# Nanobody design against a DUF4442 domain-containing protein

The target, a DUF4442 domain-containing protein from a Gemmatimonadota bacterium: MTLEPGHVKVQLRERRSIRNHLQSIHAIALANLGELTTGLALVGALPESIRGILVGLNVSYTKKARGTIESEAMCTIPEVYEPMDYRVDAKIRDSSGDIVAEVHAHWRLGPVPEKKNTK

The starting nanobody, numbered sequentially along the chain: QVQLQESGGGLVQAGGSLRLTCALSERTDNTYLLGWFRQPPGKEREFVASLILIFDATHYTDSVKGRFTISRDNAENTLYLQMNSLKTEDTAVYYCAAFAEDRDEPGLYGFYWGQGTQVTVSS

Backbone model:
Amino acid sequence: MTLEPGHVKVQLRERRSIRNHLQSIHAIALANLGELTTGLALVGALPESIRGILVGLNVSYTKKARGTIESEAMCTIPEVYEPMDYRVDAKIRDSSGDIVAEVHAHWRLGPVPEKKNTK
Amino acid sequence: QVQLQESGGGLVQAGGSLRLTCALSERTDNTYLLGWFRQPPGKEREFVASLILIFDATHYTDSVKGRFTISRDNAENTLYLQMNSLKTEDTAVYYCAAFAEDRDEPGLYGFYWGQGTQVTVSS
Repeated sequence: MTLEPGHVKVQLRERRSIRNHLQSIHAIALANLGELTTGLALVGALPESIRGILVGLNVSYTKKARGTIESEAMCTIPEVYEPMDYRVDAKIRDSSGDIVAEVHAHWRLGPVPEKKNTK
Repeated sequence: QVQLQESGGGLVQAGGSLRLTCALSERTDNTYLLGWFRQPPGKEREFVASLILIFDATHYTDSVKGRFTISRDNAENTLYLQMNSLKTEDTAVYYCAAFAEDRDEPGLYGFYWGQGTQVTVSS
């Protein structure tokens, strides 16, 4: 796992709890993995004063996902002074390096009120 | 919205063990990730270990693999970091963190941090 500002990789091993009856990883699990990866890359790199809302998610499935997969998201970290929209993408690859899904996440970012007792 | 409080830090000799505890104010139902990070003296905060709740999947940074174990107790709303075979380079302030949905604002996500607990490993 890589968990750095604007760059996150999350590895997931195939197991029974995420496998569909066709012996591949559930489409919903791939979507959740991609969404999580984009959120960690973006929201995890922002100041605590900034929150994010996922306002849209688009997923394209390009290959049956089997075995160990890795979701990777890369983005620049914006400065957030007022509400703004920001797109972050994740690509999910199998052990062969083939893309099995592409996730396009649309985040709405915005500041929160300042804390009273900041030190 | 979740609040986190670490405990269990302290002074320990190299080769020793320590168990960190993170108390969460809420159930983890709205939480994607629970994790441990650390800030060594004079360095940036860095990833140590994580638990991705919807997959029950654990991850570790390379320098702690085989020595540290992340775990949780759902009944107690508690996250743990068992640290074995401690080295002087493990000296840092340790933070627990959560990537979670805000209970009062559905769909609103934040990355929440605890206050930190000092771990000092002496040679």

None of these binders has been made or tested, and all structures and binding effects are computed predictions.

## Ile52→Tyr and Tyr109→Asp

The starting design is the first reference. Its CDR2 Ile52 rests on target Met1 and Leu36, while CDR3 Tyr109 contacts target Trp107 and pairs backbones with Gly52.

This variant is one to drop, with far worse predicted binding. It has no reliable pose, so contacts cannot explain the loss, though trading an aromatic ring for a charge beside a tryptophan is plausibly costly.

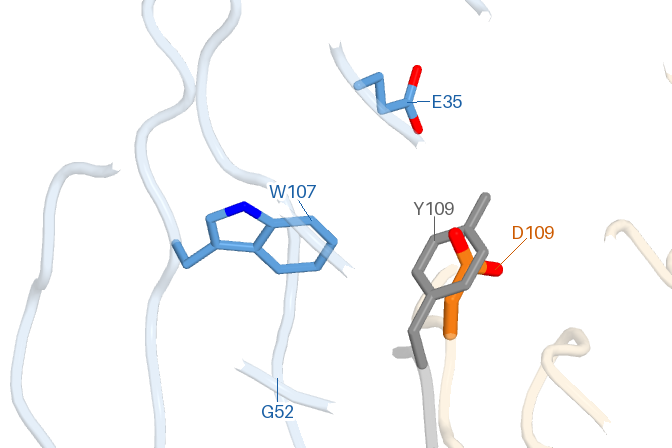
Tyr109→Asp, overlaid on the reference pose, with target Glu35, Gly52 and Trp107 (old side chain gray, new orange, target blue). Only one of the repeated predictions is pictured each time, with dashes for its possible hydrogen bonds; the discussion ignores those that don't recur across predictions.

## Gly107→Arg and Leu108→Met

In CDR3, Gly107 only grazes the target strand from Gly52 to Leu54, and Leu108 lies against target Arg51 and Ile53.

Calculations indicate that the pair favors complex formation, making this the reference. Arg107 packs on target Ile53 and Met108 additionally reaches target Pro113. Broader coverage may outweigh Tyr109's lost contact with target Trp107.

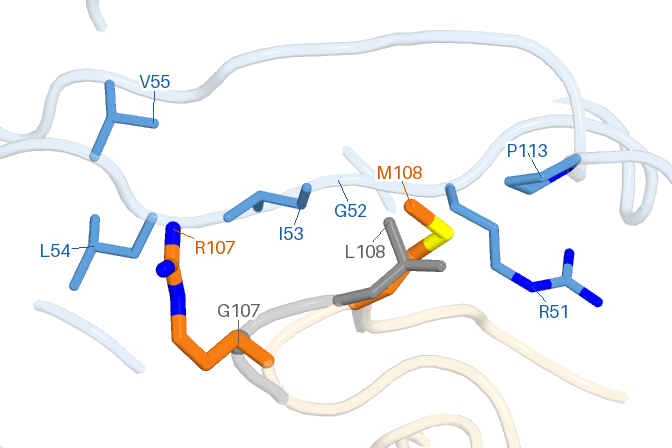
Gly107→Arg and Leu108→Met with target Arg51, Ile53 and Pro113.

## Ile52→Arg, Phe55→Leu, Asp104→Gly and Met108→Leu

Ile52 touches target Leu36, and CDR2 Phe55 sits among target Leu12, Ala29, Asn32 and Leu33. Asp104 has no steady partner, while Met108 covers target Arg51, Ile53 and Pro113.

For this variant, the modelled interface binds far worse. Arg52 adds a hydrogen bond to the target Gln11 backbone, but Leu55 loses target Asn32 and Leu33, and Leu108 keeps only target Arg51. Thinner packing and a charge beside target Leu36 are both suspects.

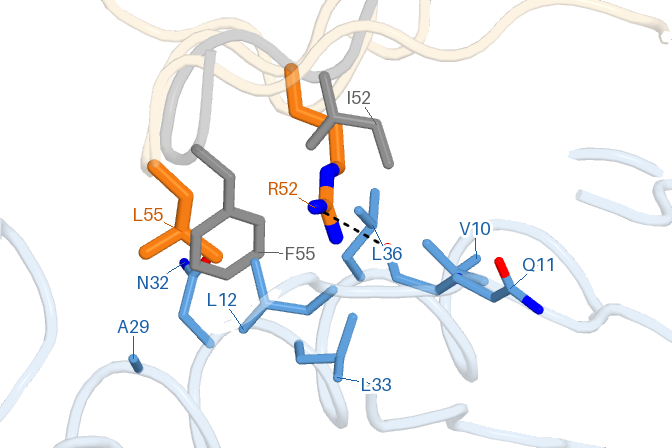
Phe55→Leu and Ile52→Arg with target Gln11, Leu12, Asn32, Leu33 and Leu36.

## Ile52→Tyr and Phe111→His

Ile52 contacts target Leu36, and CDR3 Phe111 lies on target Leu40 and Gly44.

The variant behaves in the model as a severely compromised binder. Tyr52 adds target Val10. His111 leaves target Leu40, touching Glu48 and hydrogen bonding to the Leu46 backbone. A polar ring may suit this nonpolar helix face poorly, although Tyr52 could also be responsible.

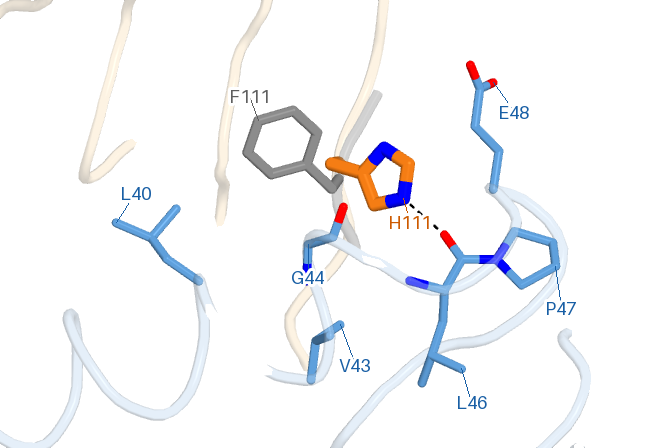
Phe111→His with target Leu40, Gly44, Leu46 and Glu48.

## Phe99→Lys and Phe111→Tyr

CDR3 Phe99 covers target Leu36, Gly39, Leu40 and Val43, with Phe111 alongside on target Leu40 and Gly44.

With both mutations included, the binder is expected to fall far short of the reference. No dependable pose emerges. Burying a lysine charge against this hydrophobic helix is the likeliest problem.

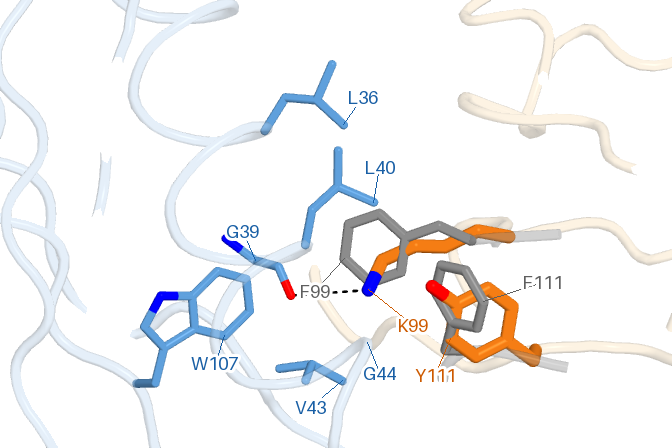
Phe99→Lys and Phe111→Tyr with target Leu36, Gly39, Leu40, Val43 and Gly44.

## Tyr32→Arg, Asp56→Asn, Phe99→Tyr and Met108→Leu

CDR1 Tyr32 touches target Leu36, and CDR2 Asp56 forms a salt bridge and a backbone hydrogen bond with target Arg15. Phe99 covers the helix, and Met108 the patch around target Ile53.

The predicted hold on the target tightens, and this variant becomes the reference. Arg32 forms a salt bridge with target Glu35 and hydrogen bonds to target Asn32. Asn56 keeps only the backbone bond, while Tyr99 and Leu108 preserve their predecessors' contacts. The new charge pairing is an attractive explanation, but it is never tested alone.

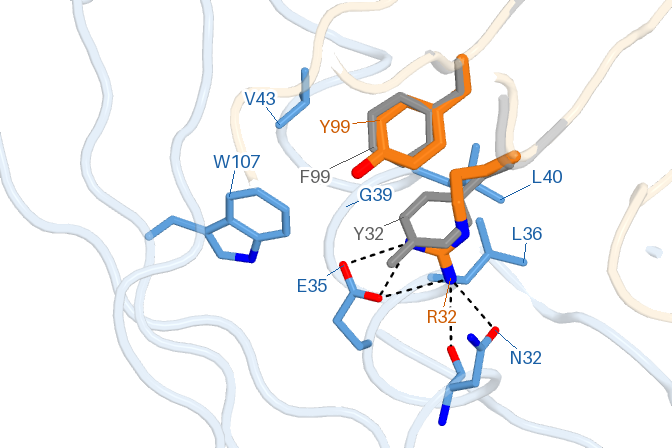
Phe99→Tyr and Tyr32→Arg with target Asn32, Glu35, Leu36 and Leu40.

## Leu33→Ile and Phe55→Trp

The binder's CDR1 Leu33 touches target Leu40. Phe55 fills the pocket of target Leu12, Ile18, Ala29, Asn32 and Leu33, and its backbone bonds to target Arg15.

This variant is a drop, predicted to bind worse. Ile33 adds target Leu36, but Trp55 loses target Ala29 and the Arg15 bond. The larger ring may not seat as well.

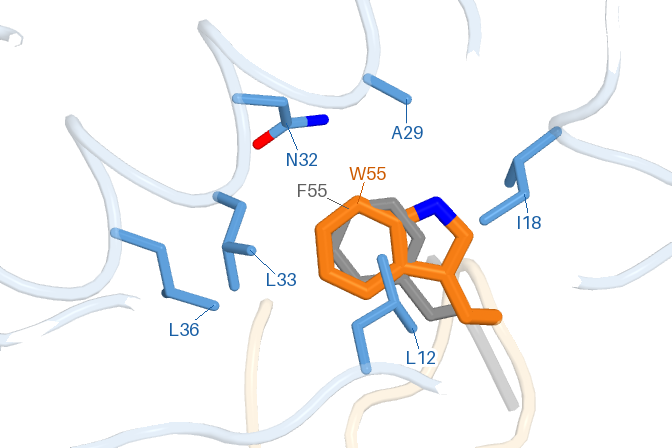
Phe55→Trp with target Leu12, Ile18, Ala29, Asn32 and Leu33.

## Phe55→Gly and Arg107→Gly

Phe55 occupies that same pocket, while Arg107 packs on target Ile53 and hydrogen bonds to the Leu54 backbone.

Calculations indicate that these mutations disfavor complex formation. Each glycine retains only a backbone bond, Gly55 to target Arg15 and Gly107 to target Leu54. The vacated pocket probably accounts for much of the loss.

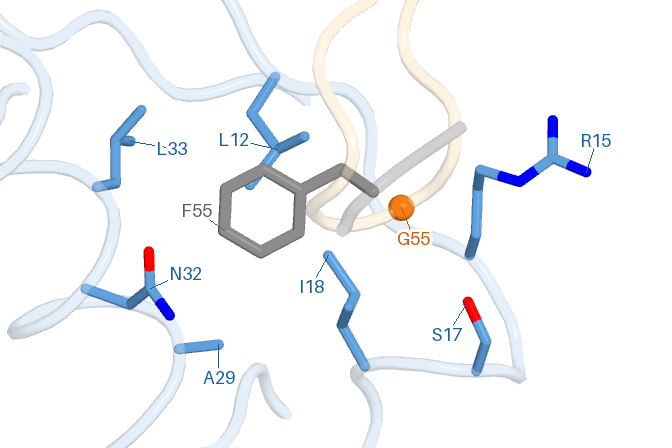
Phe55→Gly with target Leu12, Arg15, Ile18, Ala29 and Leu33.

## Arg107→Gly and Tyr109→Phe

Arg107 engages target Ile53 and Leu54. Tyr109 again touches target Trp107 and pairs with the Gly52 backbone.

Here the interface is predicted to bind better, so the variant becomes the reference. Both positions keep their backbone pairing, Phe109 adds packing on target Leu54, and binder Glu105 gains a salt bridge with target Arg51. A ring without the hydroxyl may suit this nonpolar spot. Arg107 appears dispensable, which points to Phe55→Gly as the previous variant's weakness.

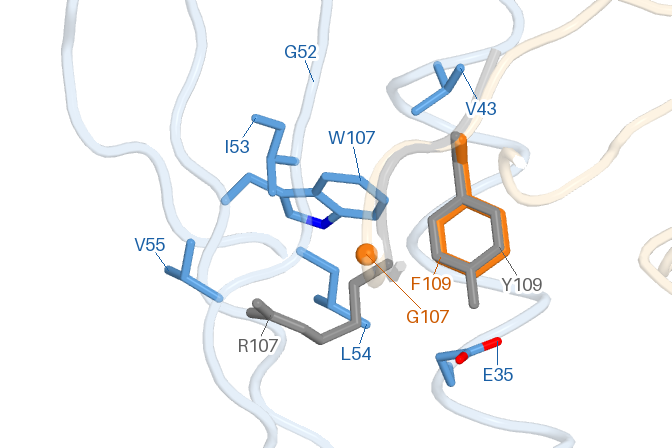
Tyr109→Phe and Arg107→Gly with target Gly52, Ile53, Leu54 and Trp107.

## Ile54→Thr and Tyr99→Phe

CDR2 Ile54 leans on target Asn32, and Tyr99 spans target Leu36, Gly39, Leu40 and Val43.

The variant behaves as a weaker binder in the model. Phe99 keeps the same partners, but the smaller Thr54 hardly reaches target Asn32. The Glu105 salt bridge and Phe109's contact with target Leu54 also disappear. Neither mutation can be singled out.

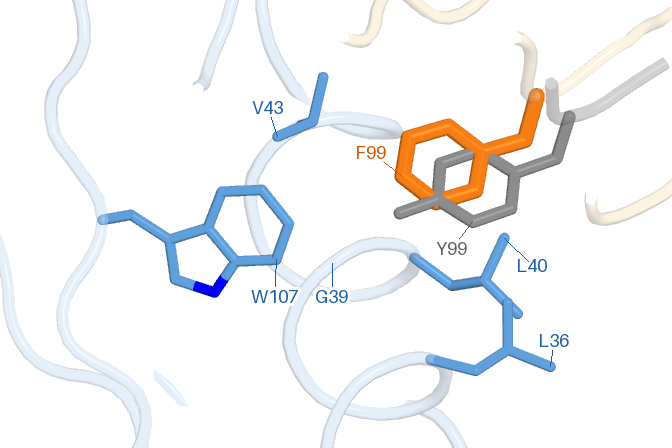
Tyr99→Phe with target Leu36, Gly39, Leu40 and Val43.

## Leu33→Phe, Gly107→Thr, Leu108→Lys and Phe111→Leu

Binder Leu33 touches target Leu40, Gly107 pairs with target Leu54, and Leu108 rests on target Arg51 and Ile53. Phe111 covers target Leu40, Val43 and Gly44.

As long as these mutations are included together, the binder is predicted to underperform the reference. Phe33 adds target Met1 and Leu3, and Thr107 engages target Leu54 more fully. However, Lys108 places a positive charge near target Arg51, and Leu111 only skims the helix. Repulsion and lost packing probably outweigh the gains.

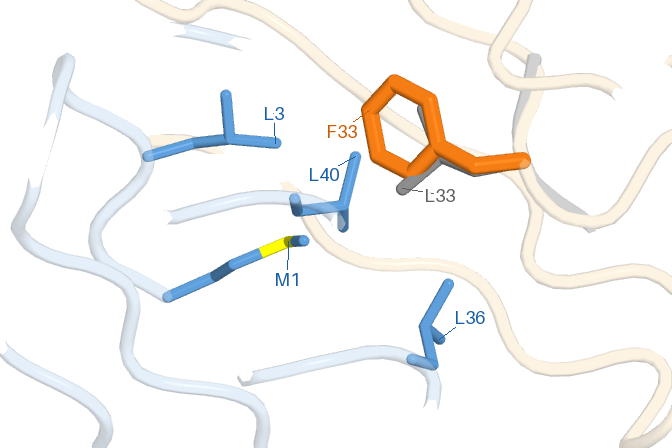
Leu33→Phe with target Met1, Leu3, Leu36 and Leu40.

## Ile54→Leu and Tyr99→Asn

Ile54 contacts target Asn32, and Tyr99 lies across the helix from target Leu36 to Val43.

The computed hold loosens sharply, and the pose shifts. Leu54 still touches target Asn32, whereas Asn99 just brushes target Leu36. Losing the ring likely removes a central anchor.

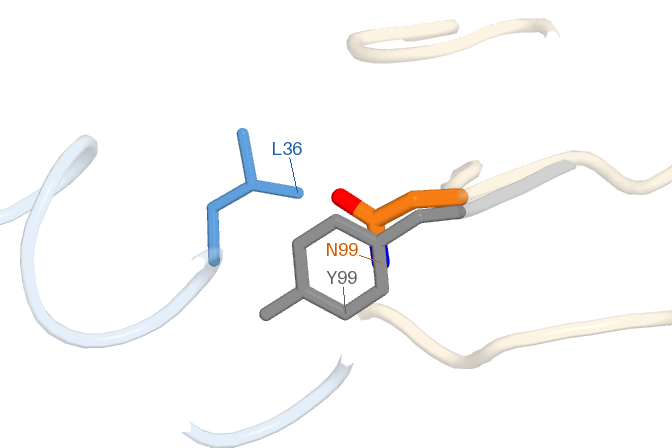
Tyr99→Asn with target Leu36, the earlier binder overlaid on the variant's pose.

## Ala57→Tyr and Tyr99→Ser

CDR2 Ala57 makes glancing contact with target Leu12 and Arg15, while Tyr99 covers the helix.

This is another drop, with far worse predicted binding. Tyr57 packs on target Leu12 and Arg13 and bonds to the Arg13 backbone, but Ser99 leaves the hydrophobic patch and the binder moves. Added contacts at the edge apparently cannot replace the central ring.

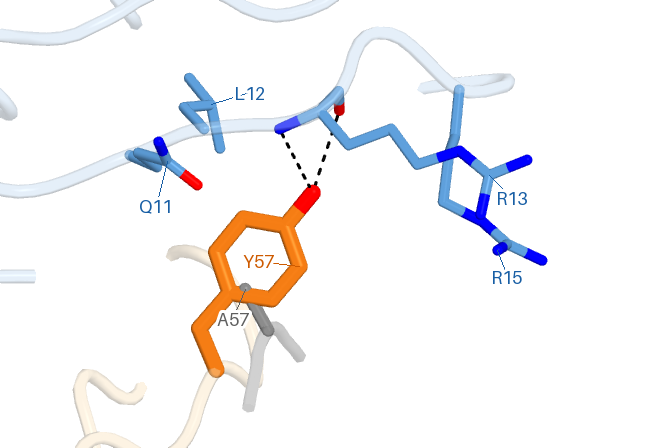
Ala57→Tyr with target Leu12, Arg13 and Arg15.

## Phe55→Asn and Tyr99→Asn

Phe55 sits in the pocket by target Leu12, and Tyr99 on the helix around target Leu40.

Calculations indicate that this pair strongly disfavors complex formation. There is no trustworthy pose to inspect, but small polar amides presumably cannot stand in for two aromatic anchors.

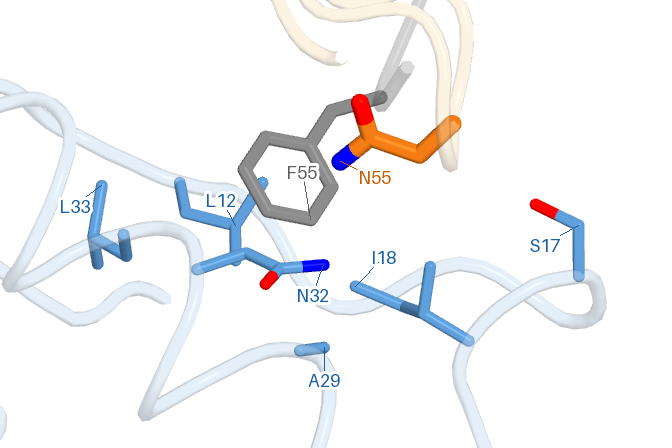
Phe55→Asn with target Leu12, Ala29, Asn32 and Leu33.

## Tyr99→Leu and Phe109→Met

Tyr99 spans target Leu36 to Val43, and Phe109 packs on target Leu54 and Trp107.

For this variant, the modelled interface binds worse. Leu99 keeps only target Leu40 and Val43, and Met109 loses target Leu54, as does the backbone of binder Gly107. Hydrophobicity alone seems insufficient, since the flat rings cover more surface.

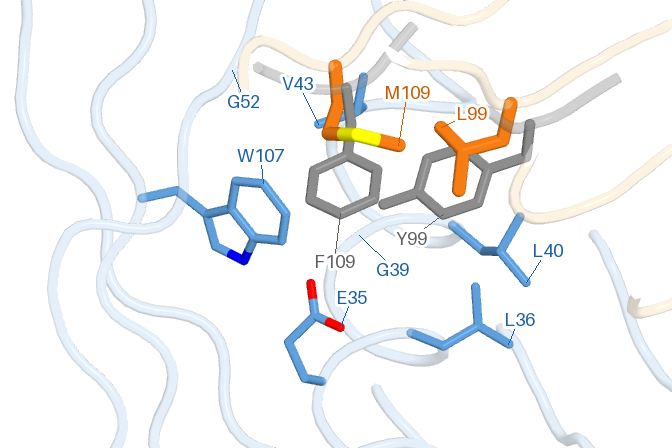
Tyr99→Leu and Phe109→Met with target Leu36, Leu40, Val43 and Trp107.

## Leu33→Tyr and Phe111→Trp

Binder Leu33 and Phe111 share target Leu40, and Phe111 also reaches target Val43 and Gly44.

The variant behaves as a compromised binder in the prediction. Tyr33 adds target Leu3, but Trp111 loses target Val43, and the backbone bonds to target Arg15 and Leu54 vanish. The extra bulk may push the binder slightly out of place.

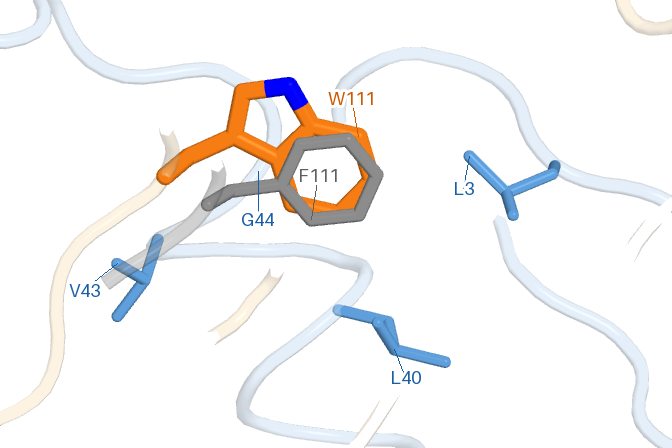
Phe111→Trp with target Leu3, Leu40, Val43 and Gly44.

## What this target wants from a binder

The best design is the reference reached with Arg107→Gly and Tyr109→Phe. It differs from the start by Tyr32→Arg, Asp56→Asn, Phe99→Tyr and Tyr109→Phe, and is predicted to bind far better, with a confidently modelled interface.

Its sequence is: QVQLQESGGGLVQAGGSLRLTCALSERTDNTRLLGWFRQPPGKEREFVASLILIFNATHYTDSVKGRFTISRDNAENTLYLQMNSLKTEDTAVYYCAAYAEDRDEPGLFGFYWGQGTQVTVSS

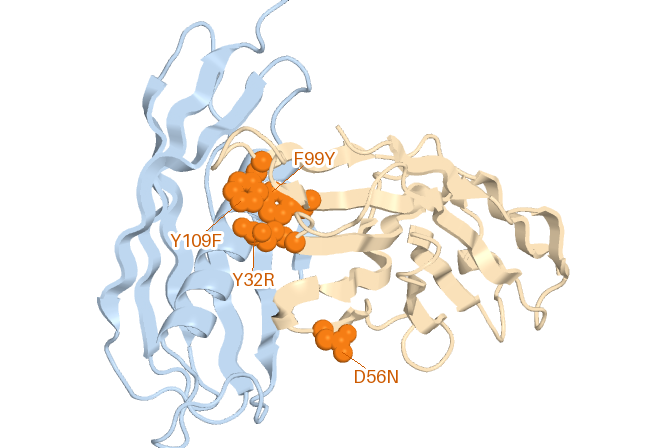
The final complex, with the target pale blue, the binder pale orange and side chains that differ from the start as orange spheres.

The predictions favor four aromatic anchors on the binder. Position 99 takes Tyr or Phe against the target helix from Leu36 to Val43, with Phe111 beside it. Phe55 fills the pocket around target Leu12 and Leu33, and Phe109 meets target Leu54 and Trp107.

Around these, the favored designs keep aliphatic side chains at binder positions 33, 52, 54 and 108, and backbone bonds to target Arg15, Gly52 and Leu54. Charge fits where it has a partner, as with Arg32 and target Glu35, or Glu105 and target Arg51.

The predictions argue against small polar or charged residues at the anchors, tryptophan at 55 or 111, tyrosine or arginine at 52, and lysine at 108 beside target Arg51. Because every variant combines mutations, these preferences are inferences, best supported at positions 55 and 99.